Scientist: The target is a Nudix hydrolase domain-containing protein from Dothideomycetes.

Target sequence: MTEAERPKIGVGVIIHDNAGNIVMGERAGSHGAGTLQCPGGHLEYGESFAETAAREVLEETGLEVGNIKFLTATNDVFGEGKHYVTIFVTCTITGDNKTPMPMEPHKCAAWSWIPWTQMWAWAGEQAKAEQEGKEVQKNLFLPLVNLWREYPEMKDALVGR

Starting nanobody, numbered sequentially: EVQLVESGGRLVRTGGSLRLSCAASGRTDDIPNYGWFRQAPGKEREVVAAINLKDGSTWHADFVKGRFTISRDNAKNTVYLQMNSLKPEDTAVYYCAAATYNKESRRPGEYWGQGTQVTVSS

Predicted starting complex, target first:
């Protein structure tokens, strides 16, 4: 390696409705295709985490969001030369449009509101299955599983808001 | 700055058709998508359809699927909503909207037209 390889920085955006539900969709067309994710994308040079979150959410769902708060970060080693630090933020919809639209359907063809508790349960099931060498039918995108592994206290991250 | 001007709203009979237009002007080069929204009296504004200008893909709400079609004319900077098989419950003010990300200010922005009234009589 003539220059040091470095992890990339991603921002994962937990858009919640103040009732414990978050926006999720199935990834297509890139690494982690077929897994469930939150909206998100790369931190660009010079952006804050909030700026990245607002931009990526708008581009992927058509939603304008605000009240963007740092939650935590995960260290996500995908293998095969892919390594990300994912910054998770929480936010709410502040624009007039409340419906997440699949604005990049080749990357994600549908968005749904999923209870946080359901996502958390799926993450735990996946982490245990992987430890035992088993498969699950529906996998979350790796940073969400690592969120479960690294931060068990986040089970209640959206309680009471 | 972006300006959006809707036109084409009028009174039509149940079962009729209507085409709405949204003319965009100003700094439109970086607008990634447009949407049509509607607001009936006493109700919240709701999205009807959206179009992604980069690849032309469209999305339509279930309550209008098969009846309404969003489309564009890039040469005229105009987005359309073709409305067929109109029902009294489609009566509303229809708004064109664009959501943009300003690269210089690094802030999202919403731009809305003034709205055009569609009234569907029994």
């Amino acid at each position: 390696m003539t220059e040091a390889e470095r992890p990339k920085i991603g921002v994962g955006v937990i858009i919640h409705d103040n009732a414990g539900n978050i926006v999720m969709g199935e990834r297509a067309g890139s690494h982690g295709a077929g897994t469930l994710q939150c909206p998100g994308g790369h931190l660009e040079y010079g952006e804050s985490f909030a700026e990245t979150a607002a931009r990526e959410v708008l581009e992927e769902t058509g939603l304008e969001v605000g009240n963007i708060k740092f939650l935590t970060a995960t260290n996500d080693v995908f293998g095969e030369g892919k390594h990300y630090v994912t910054i998770f933020v929480t936010c709410t919809i502040t624009g007039d449009n409340k419906t997440p639209m699949p604005m990049e359907p080749h990357k994600c063809a549908a968005w749904s509101w999923i209870p946080w508790t359901q996502m958390w349960a799926w993450a735990g099931e996946q982490a245990k299955a992987e430890q035992e060498g088993k498969e699950v039918q529906k996998n979350l995108f790796l940073p969400l599983v690592n969120l479960w592994r690294e931060y068990p206290e986040m089970k209640d991250a959206l309680v009471g808001r | 700055e972006v300006q959006l001007v809707e036109s084409g709203g009028r009174l039509v009979r149940t079962g009729g058709s209507l085409r709405l237009s949204c003319a965009a002007s100003g700094r439109t080069d970086d607008i990634p998508n447009y949407g049509w929204f509607r607001q009936a009296p006493g109700k919240e504004r709701e999205v009807v359809a959206a179009i992604n200008l980069k690849d032309g893909s469209t999305w339509h709400a279930d309550f209008v699927k098969g009846r309404f079609t969003i489309s564009r004319d890039n040469a005229k900077n105009t987005v359309y909503l073709q409305m067929n098989s109109l029902k009294p419950e489609d009566t509303a003010v229809y708004y064109c909207a664009a959501a943009t990300y300003n690269k210089e200010s690094r802030r999202p922005g919403e731009y809305w037209g003034q709205g055009t009234q569609v009234t569907v009589s029994s």

All structures and binding effects here are predictions, as none of these binders has been made or tested.

What does the binder replacement Asn33His do?

Colleague: Asn33, in CDR1, rests against target Met103. The variant is predicted to bind much more tightly and becomes the best design so far. Histidine keeps that contact, touches target Gly62 and hydrogen-bonds to the backbone of target Leu58. Its polar ring may bridge these parts of the site better in this design.

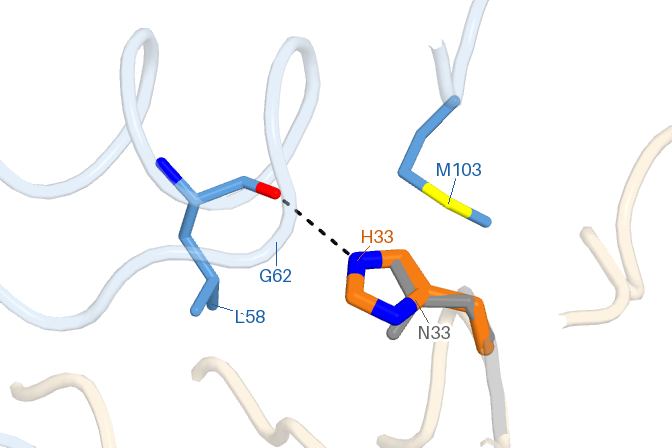
Asn33His near target Leu58, Gly62 and Met103, with the old side chain gray, the new one orange and target residues blue. Only one of the repeated predictions is pictured each time, with dashes for its possible hydrogen bonds; some don't hold up in repeat predictions, and the text doesn't count them.

Scientist: With His33 in place, what about Trp59Phe in CDR2?

Colleague: Trp59 lies against target Met101 and Pro102. Predicted binding is about the same, so tryptophan stays. Phenylalanine touches both residues too, suggesting that a smaller aromatic ring suffices.

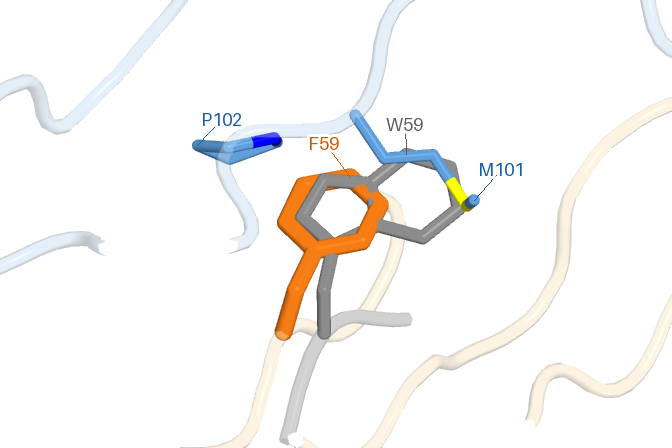
Trp59Phe beside target Met101 and Pro102.

Scientist: And Ile51Arg, in the same loop?

Colleague: Ile51 only grazes target Met103. The replacement is predicted to be harmless, but offers no gain and is not kept. Arginine hardly reaches the target either, which probably explains why its charge matters so little.

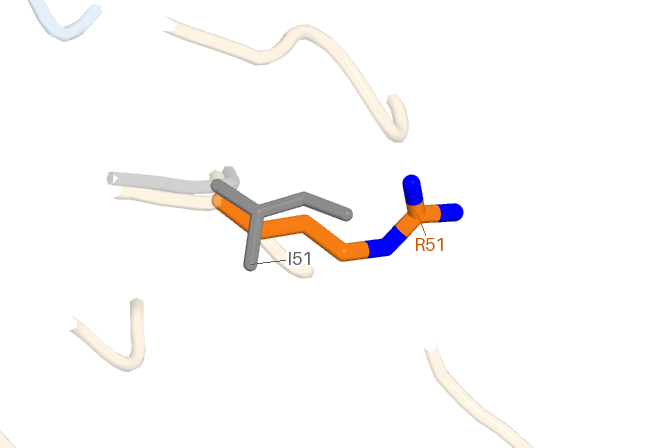
Ile51Arg, with no target residue close enough to be drawn.

Scientist: What happens with Pro108Leu in CDR3?

Colleague: Pro108 sits against target Ala54, on a helix. The calculation strongly disfavors leucine, and proline stays. The variant has no reliably modelled position on the target, so its contacts offer no explanation. Proline restricts the backbone and may hold this loop in shape.

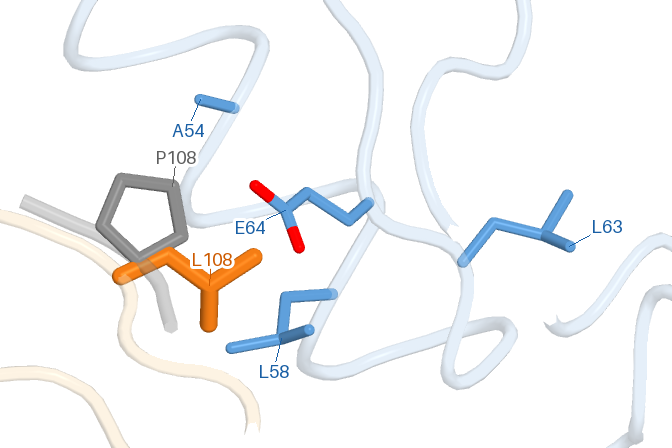
Pro108Leu laid onto the earlier design's pose, near target Ala54, Leu58, Leu63 and Glu64.

Scientist: How about Tyr101Phe and Arg106His together, both in CDR3?

Colleague: Tyr101 touches target Arg55 and Leu58. Binder Arg106 lies along target Gly46, Glu47 and Glu51, with a hydrogen bond to the Gly46 backbone and a salt bridge to Glu51. Predicted binding is weaker, and neither replacement is kept. Phenylalanine shifts to target Glu51 and Ala54, while binder Pro108 leaves Ala54. Histidine hydrogen-bonds to Glu51 but lacks the salt bridge and backbone bond. Those losses could matter, though the two effects cannot be separated.

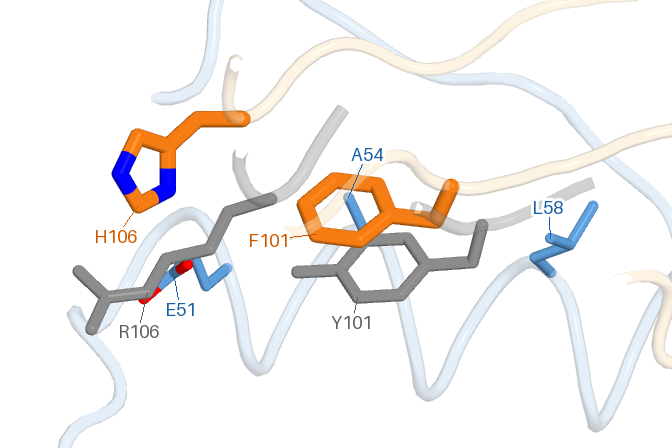
Tyr101Phe and Arg106His near target Glu51, Ala54 and Leu58, with the old binder laid onto the new pose.

Scientist: What does Glu110Gln do, further along CDR3?

Colleague: Glu110 sits near two like charges, target Glu64 and Asp96, while touching target Gly95 and hydrogen-bonding to the Asp96 backbone. The variant is predicted to bind much more weakly, so glutamate stays. No dependable pose emerges, leaving the reason uncertain. Perhaps the carboxylate's value as a hydrogen-bond acceptor outweighs the nearby repulsion.

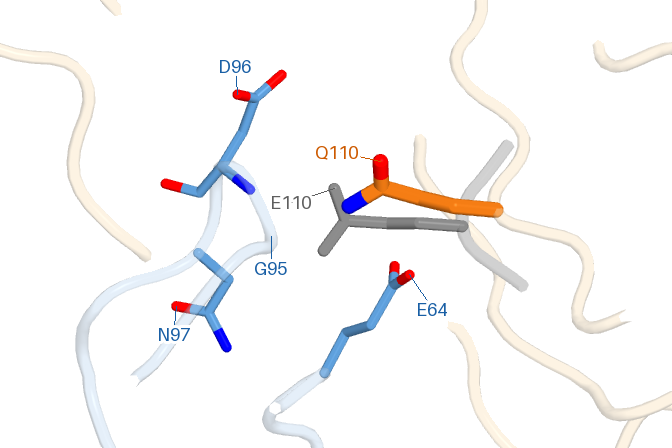
Glu110Gln laid onto the earlier design's pose, near target Glu64, Gly95, Asp96 and Asn97.

Scientist: And Pro32Val in CDR1, combined with Tyr101Trp?

Colleague: Pro32 has no consistent contact with the target, and Tyr101 rests on target Arg55 and Leu58. The calculation strongly favors the pair, and both join His33 in the best design so far. Valine reaches Leu58, while tryptophan spans target Ala54, Arg55 and Leu58. Elsewhere, binder Glu110 and Trp112 gain contacts with target Asn97, and binder Trp59 loses target Met101. Fuller nonpolar coverage of the helix is a plausible reason, but this variant cannot divide the credit.

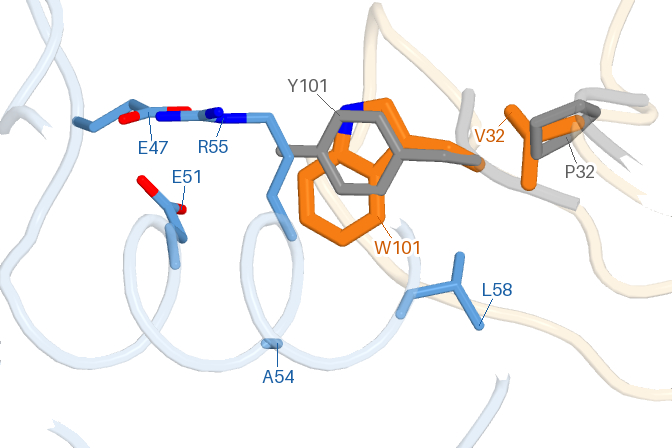
Pro32Val and Tyr101Trp with target Glu47, Glu51, Ala54, Arg55 and Leu58.

Scientist: From there, what about Ser105Thr in CDR3?

Colleague: Ser105 just brushes target Glu51. Predicted binding is essentially unchanged, and serine stays. Threonine is equally peripheral, so its extra methyl group probably has little to press against.

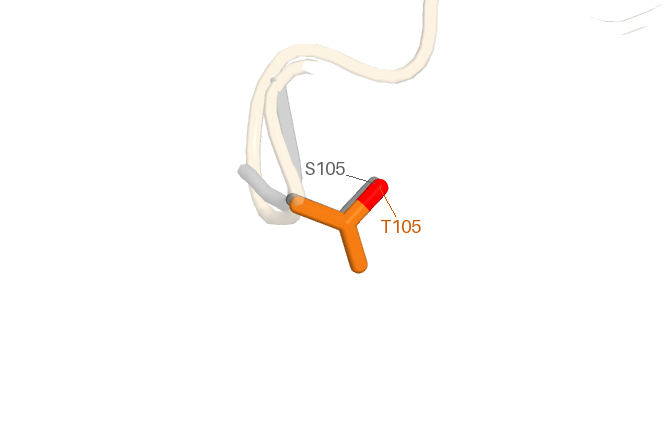
Ser105Thr, with no target residue near enough to show.

Scientist: What if Trp101Tyr restores tyrosine while Val32 remains?

Colleague: Trp101 covers target Ala54, Arg55 and Leu58. The reversal is predicted to be harmful, so tryptophan is retained. Tyrosine keeps Arg55 and Leu58 but misses Ala54, and binder Pro108 loses target Glu64. This isolates a contribution from tryptophan, probably through its broader ring, without settling how much Val32 adds.

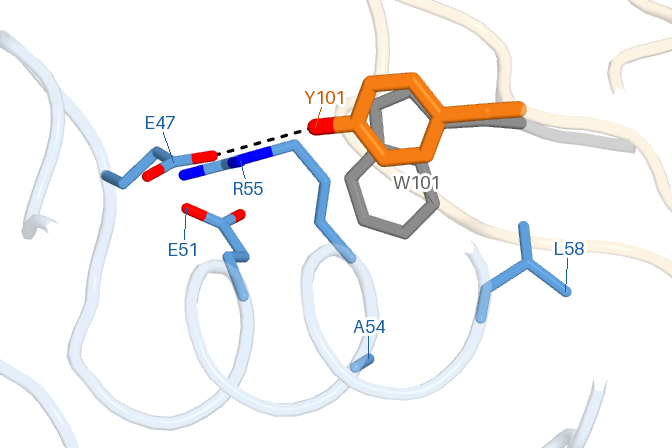
Trp101Tyr with target Glu47, Glu51, Ala54, Arg55 and Leu58.

Scientist: How does Ala50Thr in CDR2 fare alongside Glu110Lys?

Colleague: Ala50 touches target Met101 and Met103. Binder Glu110 now rests on target Gly95 and Asp96 and hydrogen-bonds to the backbones of Asp96 and Asn97. Predicted binding is far weaker, and both replacements are dropped. Threonine keeps the methionine contacts, but lysine meets target Glu64 and makes neither backbone bond. Binder Trp101 and Pro108 also lose target Leu58, although binder Lys54 gains a salt bridge to target Glu104. Given the glutamine result, losing Glu110 is the likelier cause, but threonine may contribute.

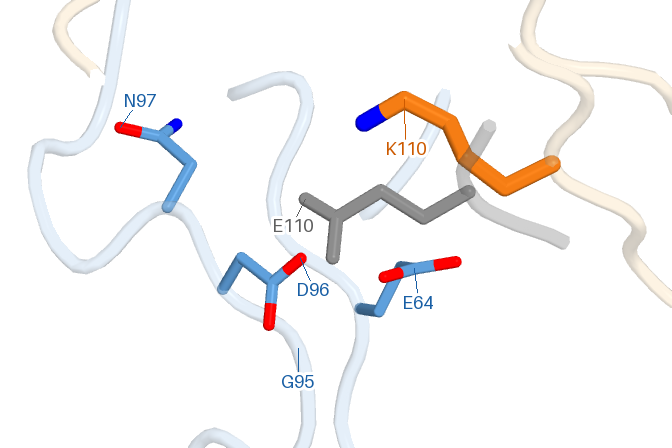
Glu110Lys near target Glu64, Gly95, Asp96 and Asn97.

Scientist: What about Trp101Phe with Arg106Tyr?

Colleague: Trp101 lies across target Ala54, Arg55 and Leu58, while binder Arg106 bonds to the target's Gly46 backbone, touches Glu47 and pairs with Glu51. This variant is strongly disfavored by the calculation and is set aside. Phenylalanine misses Ala54. Tyrosine still touches both glutamates, but without the salt bridge or backbone bond. Reduced helix coverage and the lost positive charge may both count.

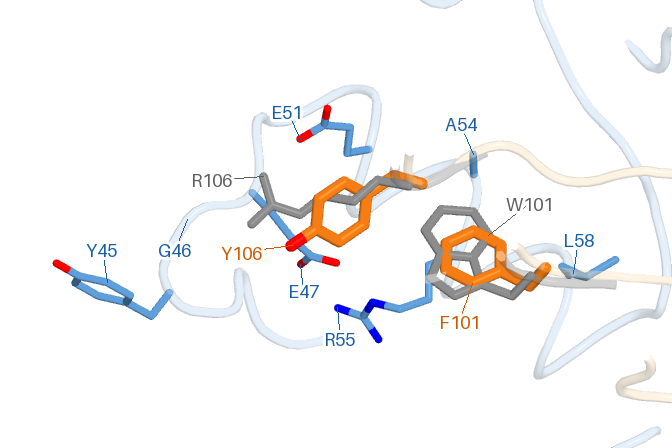
Trp101Phe and Arg106Tyr with target residues including Gly46, Glu47, Glu51, Ala54, Arg55 and Leu58.

Scientist: And Pro108Phe?

Colleague: In the best design so far, Pro108 touches target Leu58 and Glu64. The replacement is predicted to be very harmful, so proline remains. Phenylalanine contacts Glu64 and target Ala54, while binder Trp101 loses Ala54. The ring may crowd the tryptophan, or the loop may need proline's rigidity.

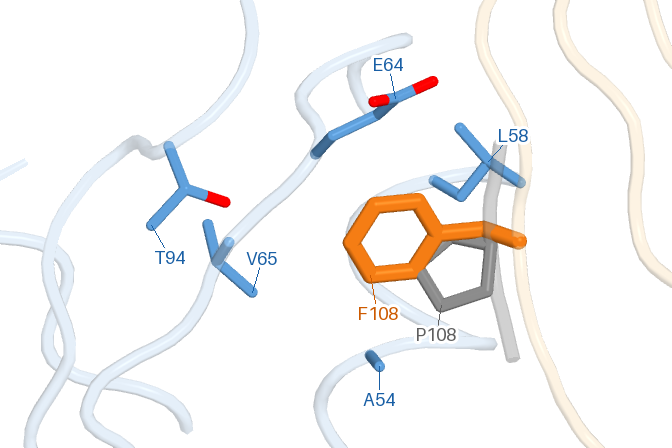
Pro108Phe near target Ala54, Leu58, Glu64, Val65 and Thr94.

Scientist: What happens with His33Ala plus Asn52Ser in CDR2?

Colleague: His33 now hydrogen-bonds to the backbones of target Leu58 and Glu59 and touches Met103, whose backbone bonds to binder Asn52. The pair is predicted to be roughly neutral and is not adopted. Both smaller residues lose those bonds and only skim Met103. Binder Lys54 gains a salt bridge to target Glu104, and binder Trp59 regains target Met101, which might compensate. The contacts do not fully explain the result, but histidine appears dispensable in this setting despite its earlier benefit.

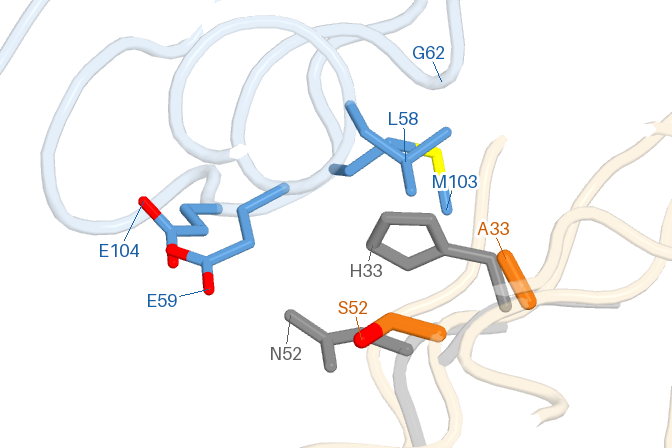
His33Ala and Asn52Ser with target Leu58, Glu59, Gly62, Met103 and Glu104.

Scientist: What does Ala99Met do in CDR3?

Colleague: Ala99 touches target Leu58. The variant is predicted to bind more tightly and becomes the best design so far. Methionine contacts the same leucine, while binder Pro108 leaves it and binder Trp59 regains target Met101. The longer, flexible nonpolar side chain may fill the space beside Leu58 more completely.

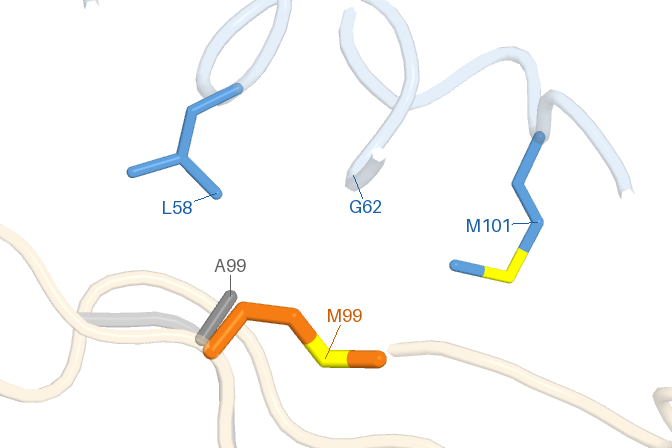
Ala99Met near target Leu58, Gly62 and Met101.

Scientist: With Met99 in place, how about Pro108Arg?

Colleague: Here Pro108 rests on target Ala54 and Glu64. Predicted binding is much weaker, and proline is kept. Arginine touches Ala54 and hydrogen-bonds to the backbone of target Val65, but binder Trp101 loses Ala54 and binder Trp112 loses target Asn97. With leucine and phenylalanine also disfavored, this position seems to need proline's compactness or backbone constraint.

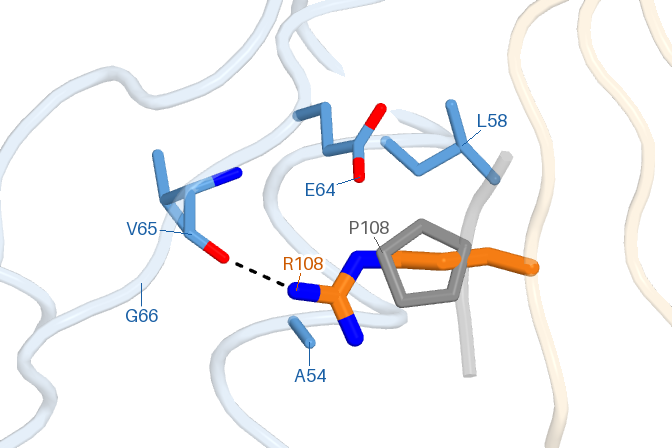
Pro108Arg near target Ala54, Leu58, Glu64, Val65 and Gly66.

Scientist: Which design is the best overall?

Colleague: The one carrying Pro32Val, Asn33His, Ala99Met and Tyr101Trp. It has a confidently modelled interface and is predicted to bind much more tightly than the start.

Its sequence: EVQLVESGGRLVRTGGSLRLSCAASGRTDDIVHYGWFRQAPGKEREVVAAINLKDGSTWHADFVKGRFTISRDNAKNTVYLQMNSLKPEDTAVYYCAAMTWNKESRRPGEYWGQGTQVTVSS

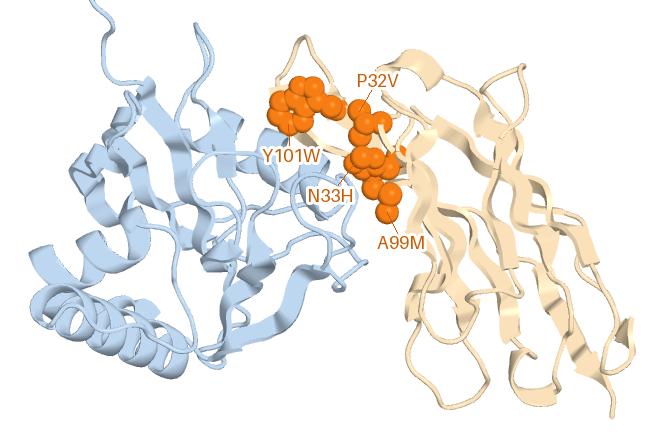
The final complex, with the target pale blue, the binder pale orange and side chains that differ from the start as orange spheres.

Scientist: So what does this target want from a binder?

Colleague: The predictions favor nonpolar coverage of the target helix around Ala54 and Leu58, with a broad tryptophan at binder position 101 and methionine at 99. Binder Val32 joins that patch, though its own contribution is not isolated.

On either side, they favor keeping charged side chains that bond to the target's backbone. Binder Arg106 reaches target Gly46 and pairs with Glu51, although the evidence for it comes only from double replacements. Binder Glu110 holds the target loop at Asp96 and Asn97 despite its acidic surroundings.

The target stretch from Met101 to Met103 looks more forgiving. Either tryptophan or phenylalanine serves at binder position 59, and His33 is favored over asparagine without being indispensable. The peripheral replacements at binder positions 51 and 105 make little predicted difference.

The predictions argue against shrinking the binder's ring at 101, exchanging Pro108 for a bulky residue, or neutralizing or reversing Glu110 simply because like charges lie nearby.